User: I have a target, the Peptidase A2 domain-containing protein from Vulcanisaeta, and a nanobody to improve against it.
Target sequence: MGEVWVRIRIGSLDGSIVKDVDALVDTGATDTAVPRDLAEELRLPMFYRDVAETAKGEVEYVASSALVEVEGRRKIVPVMVIGSLDKVLIGQTTLETLNLMVDPSTGRLVRKRKGALLY
Starting nanobody: QVQLQESGGGLVQAGGSLRLSCAASGSVGRVLWNGWYRQAPGKLRELVAAIALDGELTYADSVKGRFTISRDNAKNTVYLQMNSLKAEDTAVYYCNAIIQSGSEVNFYWGQGTQVTVSS

In silico complex, binder last:
């Protein structure tokens, strides 16, 4: 499966600042990551600093949260603010919170079927 | 579920002081952020002061040196000490908390307390 890109709306927690951006879906990542410049534009609250393990080694990040809307579903989700990042990466936890998955046949985000296999 | 209750607002002359309190009750989980915001008539709500999980303090430029945020974790209470008050500090003051419970992050507001500074 090639890269999966999705148009999202991302914003401040009270919704007063929002932006439409293209985000790369990264189901191999647990948490959604946002560039520092974008986090500052959105005035996201900076909770604490930590390090995360990546394939390229450790990376410093600031734990934060953002309002994220994808496919008409909107939730406040945890995000990692990463200074070296130049795009939003949508992590698996955000997909699960929004009840979304990647459709392998189209490469698009779709809503998960809920409890439909009772047959 | 968390409830926030502000107290300590009122009428005060310019140059005077007030101390606002924000008590949290209910199932208080991991507090990522405590903030004081204010909203004057016809203006957007703005951040006044905040204390993050790691103890980092944030102040709006307009209140630096005059206001102090503090937290008493034993009482689940956040304070805003407001000194050298000016007429432009007149607003409704709201406390908030950003709290993590498991994988969920929730944003709670108090109902607000009026601060009126007379010249």
């Amino acid at each position: 499966m090639g890269e999966v890109w999705v148009r999202i709306r991302i914003g401040s927690l009270d919704g007063s600042i929002v932006k439409d951006v293209d985000a790369l879906v990264d189901t191999g990542a647990t948490d959604t990551a946002v560039p520092r410049d974008l986090a500052e534009e959105l005035r996201l609250p900076m909770f604490y600093r930590d390090v995360a393990e990546t394939a390229k080694g450790e990376v410093e990040y600031v734990a934060s949260s953002a309002l994220v809307e994808v496919e008409g579903r909107r939730k406040i989700v945890p995000v990692m603010v990463i200074g070296s990042l130049d795009k939003v990466l949508i992590g698996q936890t955000t997909l699960e919170t929004l009840n979304l998955m990647v459709d392998p046949s189209t490469g698009r985000l779709v809503r998960k079927r809920k409890g439909a296999l009772l047959y | 579920q968390v409830q926030l209750q502000e107290s300590g607002g009122g009428l005060v002359q310019a140059g005077g002081s007030l101390r606002l309190s924000c008590a949290a009750s209910g199932s208080v989980g991991r507090v990522l952020w405590n903030g004081w915001y204010r909203q004057a008539p016809g203006k957007l709500r703005e951040l006044v002061a905040a204390i993050a999980l790691d103890g980092e303090l944030t102040y709006a430029d307009s209140v630096k040196g005059r206001f102090t945020i503090s937290r008493d974790n034993a009482k689940n209470t956040v304070y805003l000490q407001m000194n050298s008050l000016k007429a432009e500090d007149t607003a409704v003051y709201y406390c908030n908390a950003i709290i993590q419970s498991g994988s969920e992050v929730n944003f709670y507001w108090g109902q607000g307390t009026q601060v009126t500074v007379s010249s």
Where does the binder sit?

Advisor: On a mostly greasy patch. The target offers strand residues F47, Y48, R49, S65, I76 and P78, plus loop residues L13, D14, P45 and M46. From the binder, CDR1 places L32 on target F47 and W33 on target P45 and F47. In CDR2, A52 packs against F47, while L53 and D54 pack on Y48 and pair backbone to backbone with F47. In CDR3, I98 covers L13, P45 and F47, and F107 reaches L13. Numbering simply counts along each chain. Everything here, structures and effects alike, is computed; nothing has been measured.

User: Trial 1 combines W33Y in CDR1 with L53V in CDR2. What happens?

Advisor: W33 lies on target P45 and F47; L53 packs on Y48 and pairs with the F47 backbone. Together the mutations are predicted to be deleterious, so the best design so far is unchanged. The variant has no reliable modelled placement. Both new side chains are smaller, which may cost greasy contact, but the pair can't be separated.

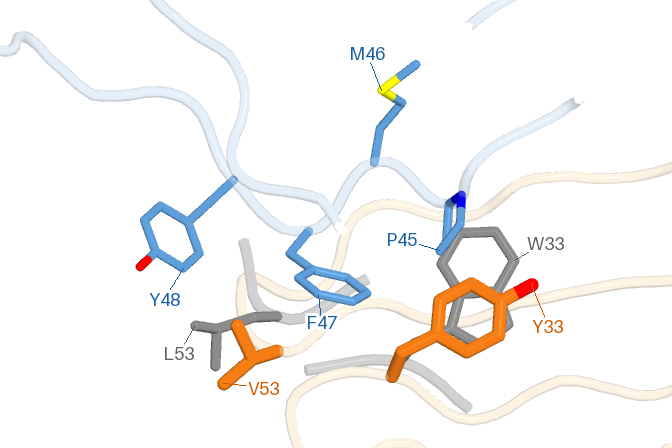
W33Y and L53V near target P45, M46, F47 and Y48, with old side chains gray, new ones orange and target residues blue. Here and below, any dashes link polar atoms that lie close in one sampled model; some don't hold up in repeat predictions, and the text doesn't count them.

User: Trial 2 is L32M in CDR1 with D54L in CDR2. How does that fare?

Advisor: L32 packs on target F47, and D54 sits on Y48 while its backbone bonds to that of F47. The prediction is again deleterious, and neither mutation is kept. The model can't place this variant with confidence. D54L swaps a charged side chain for a greasy one, a plausible cause, though L32M may contribute.

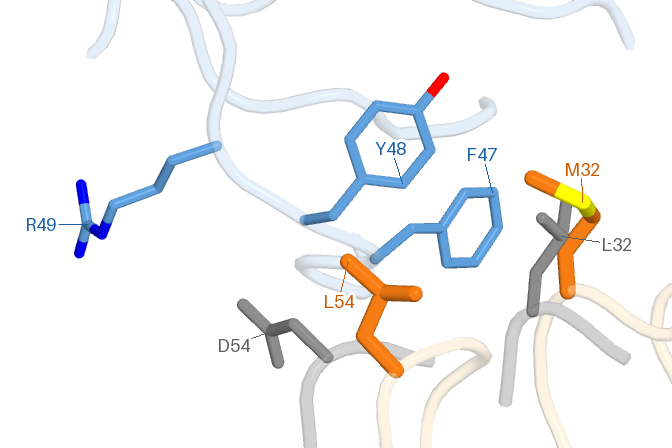
L32M and D54L beside target F47, Y48 and R49.

User: Trial 3 keeps the charge at that CDR2 position: D54E, with R30S in CDR1. Does it matter?

Advisor: R30 only grazes target Y48, whereas D54 has the Y48 packing and the F47 backbone bond. This pair, too, is predicted to be deleterious, and the best design so far stands. No dependable pose emerges. E keeps the negative charge but is longer, so charge alone may not be enough at 54.

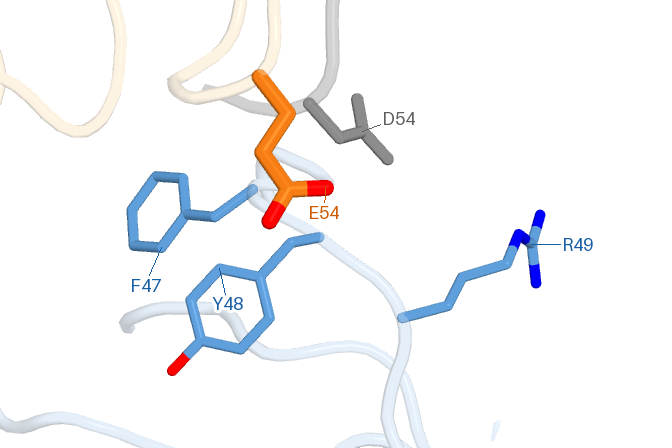
D54E beside target F47, Y48 and R49.

User: Trial 4 is L53S in CDR2 and F107Y in CDR3. Your reading?

Advisor: L53 packs on target Y48 and bonds through its backbone to F47; F107 packs on L13. The model expects a deleterious effect, and both mutations are dropped. The new contacts can't be read with any certainty. Each mutation adds a hydroxyl where the old side chain met a greasy or aromatic neighbor, which may be unwelcome.

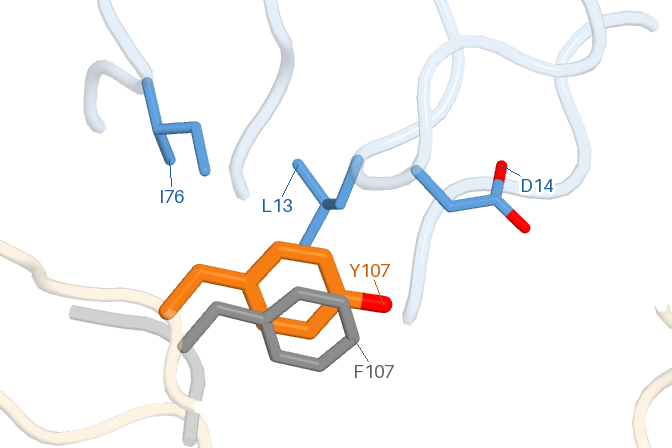
F107Y beside target L13, D14 and I76.

User: Trial 5 stays in CDR2, with A52S and D54Y. What then?

Advisor: A52 is a small residue against target F47, and D54 is the neighbor of Y48 with the F47 backbone pairing. The pair is predicted to be strongly deleterious, leaving the best design so far in place. The variant's pose is too uncertain to interpret. Y removes the charge at 54 and adds bulk, a likely problem, but A52S could share the blame.

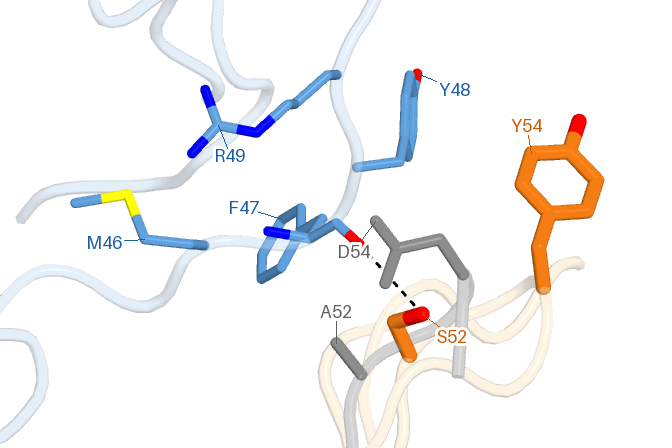
A52S and D54Y near target M46, F47, Y48 and R49.

User: Trial 6 tries D54Y again, now with E56Q, also in CDR2. Any different?

Advisor: D54 has the same Y48 and F47 contacts as before, while E56 has no steady contact with the target. Strongly deleterious is the prediction here as well, so nothing carries forward. The model again finds no convincing placement. Since E56 touches nothing consistently, suspicion falls on losing the charge and gaining bulk at 54, though no single mutation isolates it.

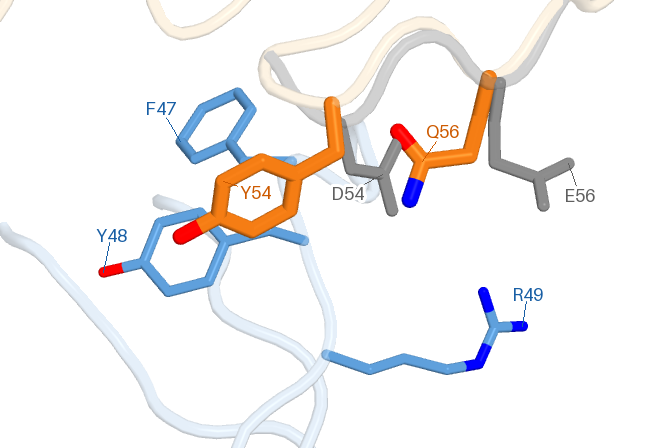
D54Y and E56Q laid onto the earlier design's pose, near target F47, Y48 and R49.

User: Trial 7 is L32F in CDR1 with L53P in CDR2. What does the prediction say?

Advisor: L32 packs on target F47. L53 covers Y48 and shares a backbone bond with F47. The combination is predicted to be deleterious and is set aside. Its pose can't be trusted. P has no backbone N–H to offer and is rigid, so it may disturb this stretch of CDR2; the role of L32F stays unknown.

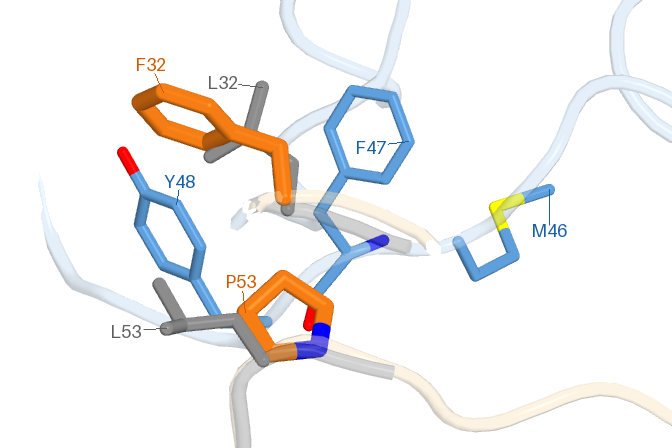
L32F and L53P laid onto the earlier design's pose, near target M46, F47 and Y48.

User: Trial 8 reuses L32F, this time with I98L in CDR3. Both stay greasy. Is that enough?

Advisor: L32 meets target F47, and I98 spans L13, P45 and F47. Even so, the pair is predicted to be strongly deleterious, and the best design so far doesn't move. With no confident placement, the contacts don't explain the size of the drop. Shape may matter as well as greasiness, but that is a guess.

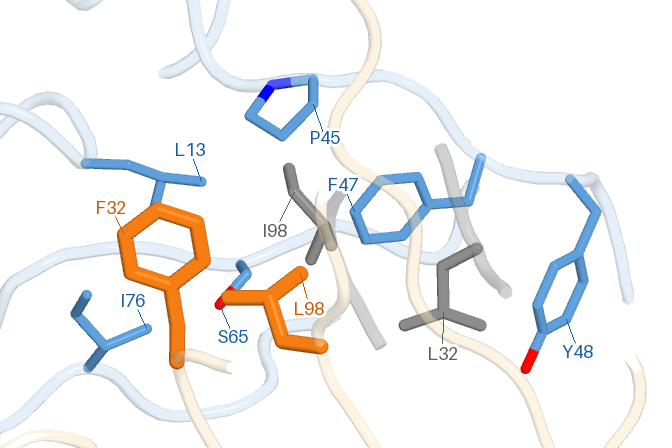
L32F and I98L near target L13, P45, F47, Y48, S65 and I76.

User: Trial 9 is E56N in CDR2 and F107L in CDR3. What changes?

Advisor: E56 has no steady target contact, and F107 packs on target L13. This pair is predicted to be beneficial, so E56N and F107L both enter the best design so far. N56 still touches nothing consistently, and L107 still packs on L13. An aliphatic side chain may suit L13 better than an aromatic ring, yet the contacts are too similar to prove it, and E56N may have helped.

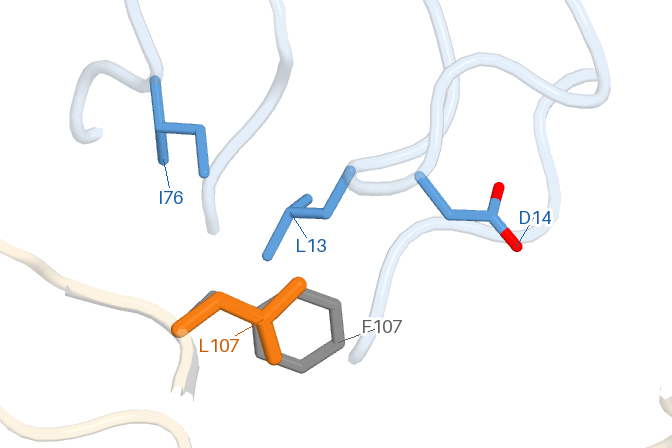
F107L beside target L13, D14 and I76.

User: From that new best, trial 10 is L32T in CDR1 with I98N in CDR3. Tolerated?

Advisor: L32 rests on target F47, and I98 covers L13, P45 and F47. The predicted effect is strongly deleterious, and both mutations are discarded. The model settles on no clear pose. Two greasy side chains become polar against a greasy surface, which probably weakens the packing there.

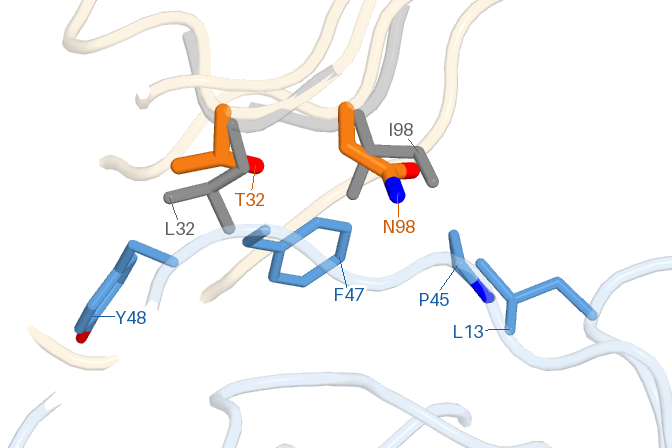
L32T and I98N laid onto the earlier design's pose, near target L13, P45, F47 and Y48.

User: Trial 11 is A52F in CDR2 with L107I in CDR3. How does it go?

Advisor: A52 packs on target F47, and L107 on L13. Together they are predicted to be strongly deleterious, so A52 and L107 remain. The variant's placement is unclear. F is far larger than A and may not fit beside F47, but L107I changes too, so the cause is open.

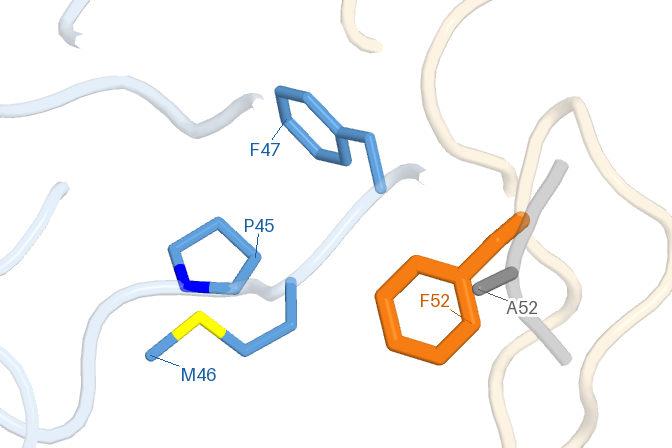
A52F near target P45, M46 and F47.

User: Trial 12 has two CDR3 mutations, I98V and V105I. What comes of them?

Advisor: I98 packs on target L13, P45 and F47, while V105 packs on I76. The pair is predicted to be beneficial, and both mutations join the best design so far. V98 keeps L13 and F47 but gives up P45; I105 keeps I76 and adds P78. The larger greasy side chain at 105 may account for the gain, though the two aren't tested apart.

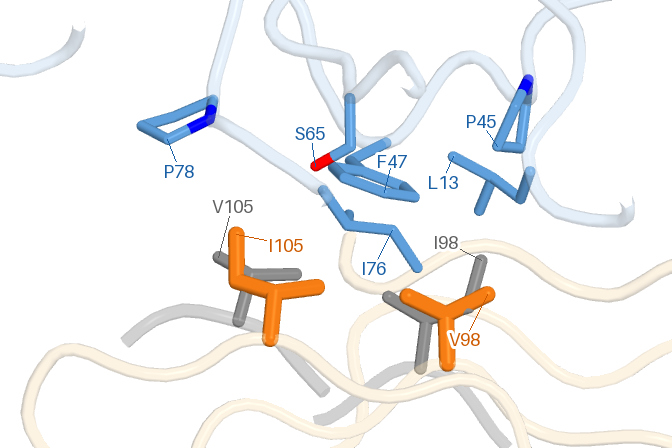
I98V and V105I near target L13, P45, F47, S65, I76 and P78.

User: Trial 13 is L53M in CDR2 with I105T in CDR3. What does that do?

Advisor: L53 now packs only on target Y48, and I105 sits on I76 and P78. The prediction is deleterious, so L53 and I105 stay. M53 still packs on Y48, but T105 holds only I76. Losing P78, along with a more polar and smaller side chain at 105, is the likelier reason.

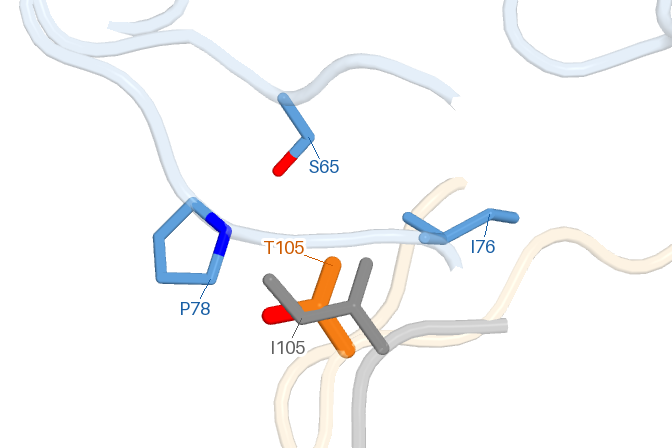
I105T beside target S65, I76 and P78.

User: Trial 14 pairs A52S in CDR2 with L107I in CDR3. And this one?

Advisor: A52 packs on target F47; L107 packs on L13 and D14. The computed effect is strongly deleterious, with neither mutation kept. S52 still meets F47, but I107 trades D14 for I76. Elsewhere, D54 loses its backbone bond to F47, and I105 loses I76. Perhaps I107 competes with I105 for I76, but A52S can't be cleared.

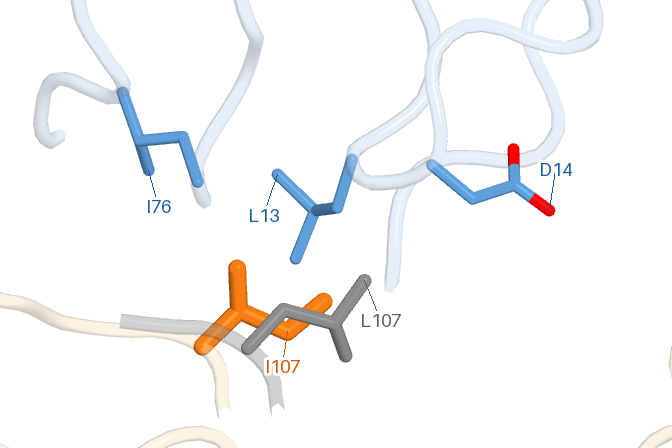
L107I beside target L13, D14 and I76.

User: Trial 15 returns to D54E, now with R30Q in CDR1. Better on this background?

Advisor: R30 scarcely reaches target Y48; D54 packs on Y48 and bonds through its backbone to F47. On this background, too, the pair is predicted to be deleterious, and the best design so far holds. Q30 has no steady contact, E54 only grazes Y48 and loses the backbone bond, and V98 lets go of F47. The longer acid seems to fit less well here.

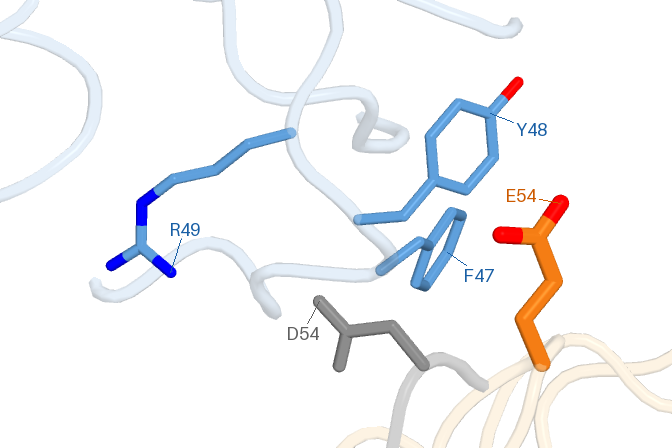
D54E beside target F47, Y48 and R49.

User: Trial 16 goes large and aromatic: L53F in CDR2 and V98W in CDR3. Does the extra surface help?

Advisor: L53 packs on target Y48, and V98 on L13 and F47. The pair is predicted to be strongly deleterious, so L53 and V98 remain. Yet W98 touches more: L13, P45, F47, S65 and I76. F53 keeps Y48 and gains a backbone bond to F47. Meanwhile D54 loses its own backbone bond, I105 loses I76 and L107 loses D14. The added bulk may displace these neighbors.

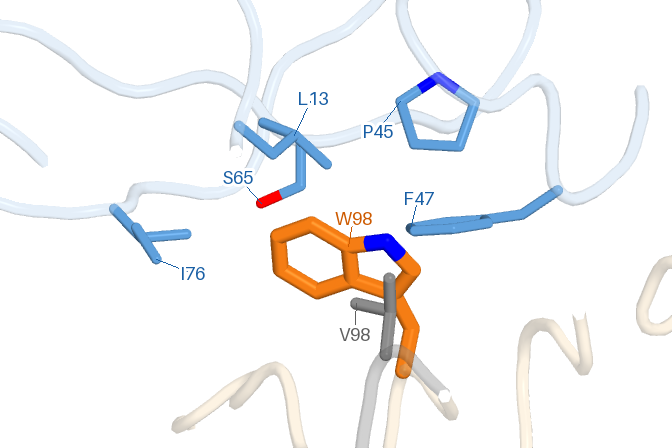
V98W near target L13, P45, F47, S65 and I76.

User: So which design ends up best?

Advisor: The one from trial 12, carrying E56N, F107L, I98V and V105I. It is predicted to be far better than the start, with a moderately confident modelled interface.
Best design: QVQLQESGGGLVQAGGSLRLSCAASGSVGRVLWNGWYRQAPGKLRELVAAIALDGNLTYADSVKGRFTISRDNAKNTVYLQMNSLKAEDTAVYYCNAVIQSGSEINLYWGQGTQVTVSS

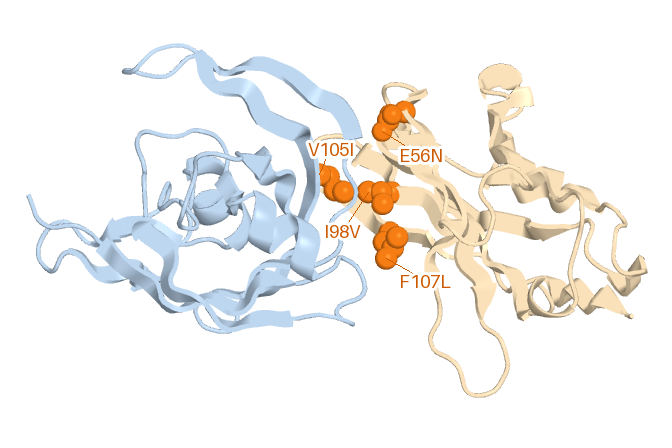
The whole final complex, with the target pale blue, the binder pale orange and the side chains changed from the start as orange spheres.

User: What does this target want from a binder?

Advisor: The predictions favor a snug greasy surface with one acid at its edge. At 54, keep D: L, Y and E all sit in losing pairs, and its backbone bond to target F47 disappears in several poses. At 52, keep the small A against F47, as both S and F appear only in strongly deleterious pairs. At 32 and 53, L is the safest choice for F47 and Y48, since every replacement tried falls in a losing pair. W33 covers P45 and F47, and its one test, to Y, also loses in a pair.

In CDR3, the predictions favor a modest aliphatic V at 98 for L13 and F47, I at 105 for I76 and P78, and L at 107 for L13 and D14. Avoid polar N or bulky W at 98, T at 105, and Y or I at 107. Position 56 makes no steady contact, so its N has no clear role. Nearly all these mutations came in pairs, so each lesson is a lean, not a proof. Nor do more contacts guarantee a better prediction: what a new side chain displaces counts too.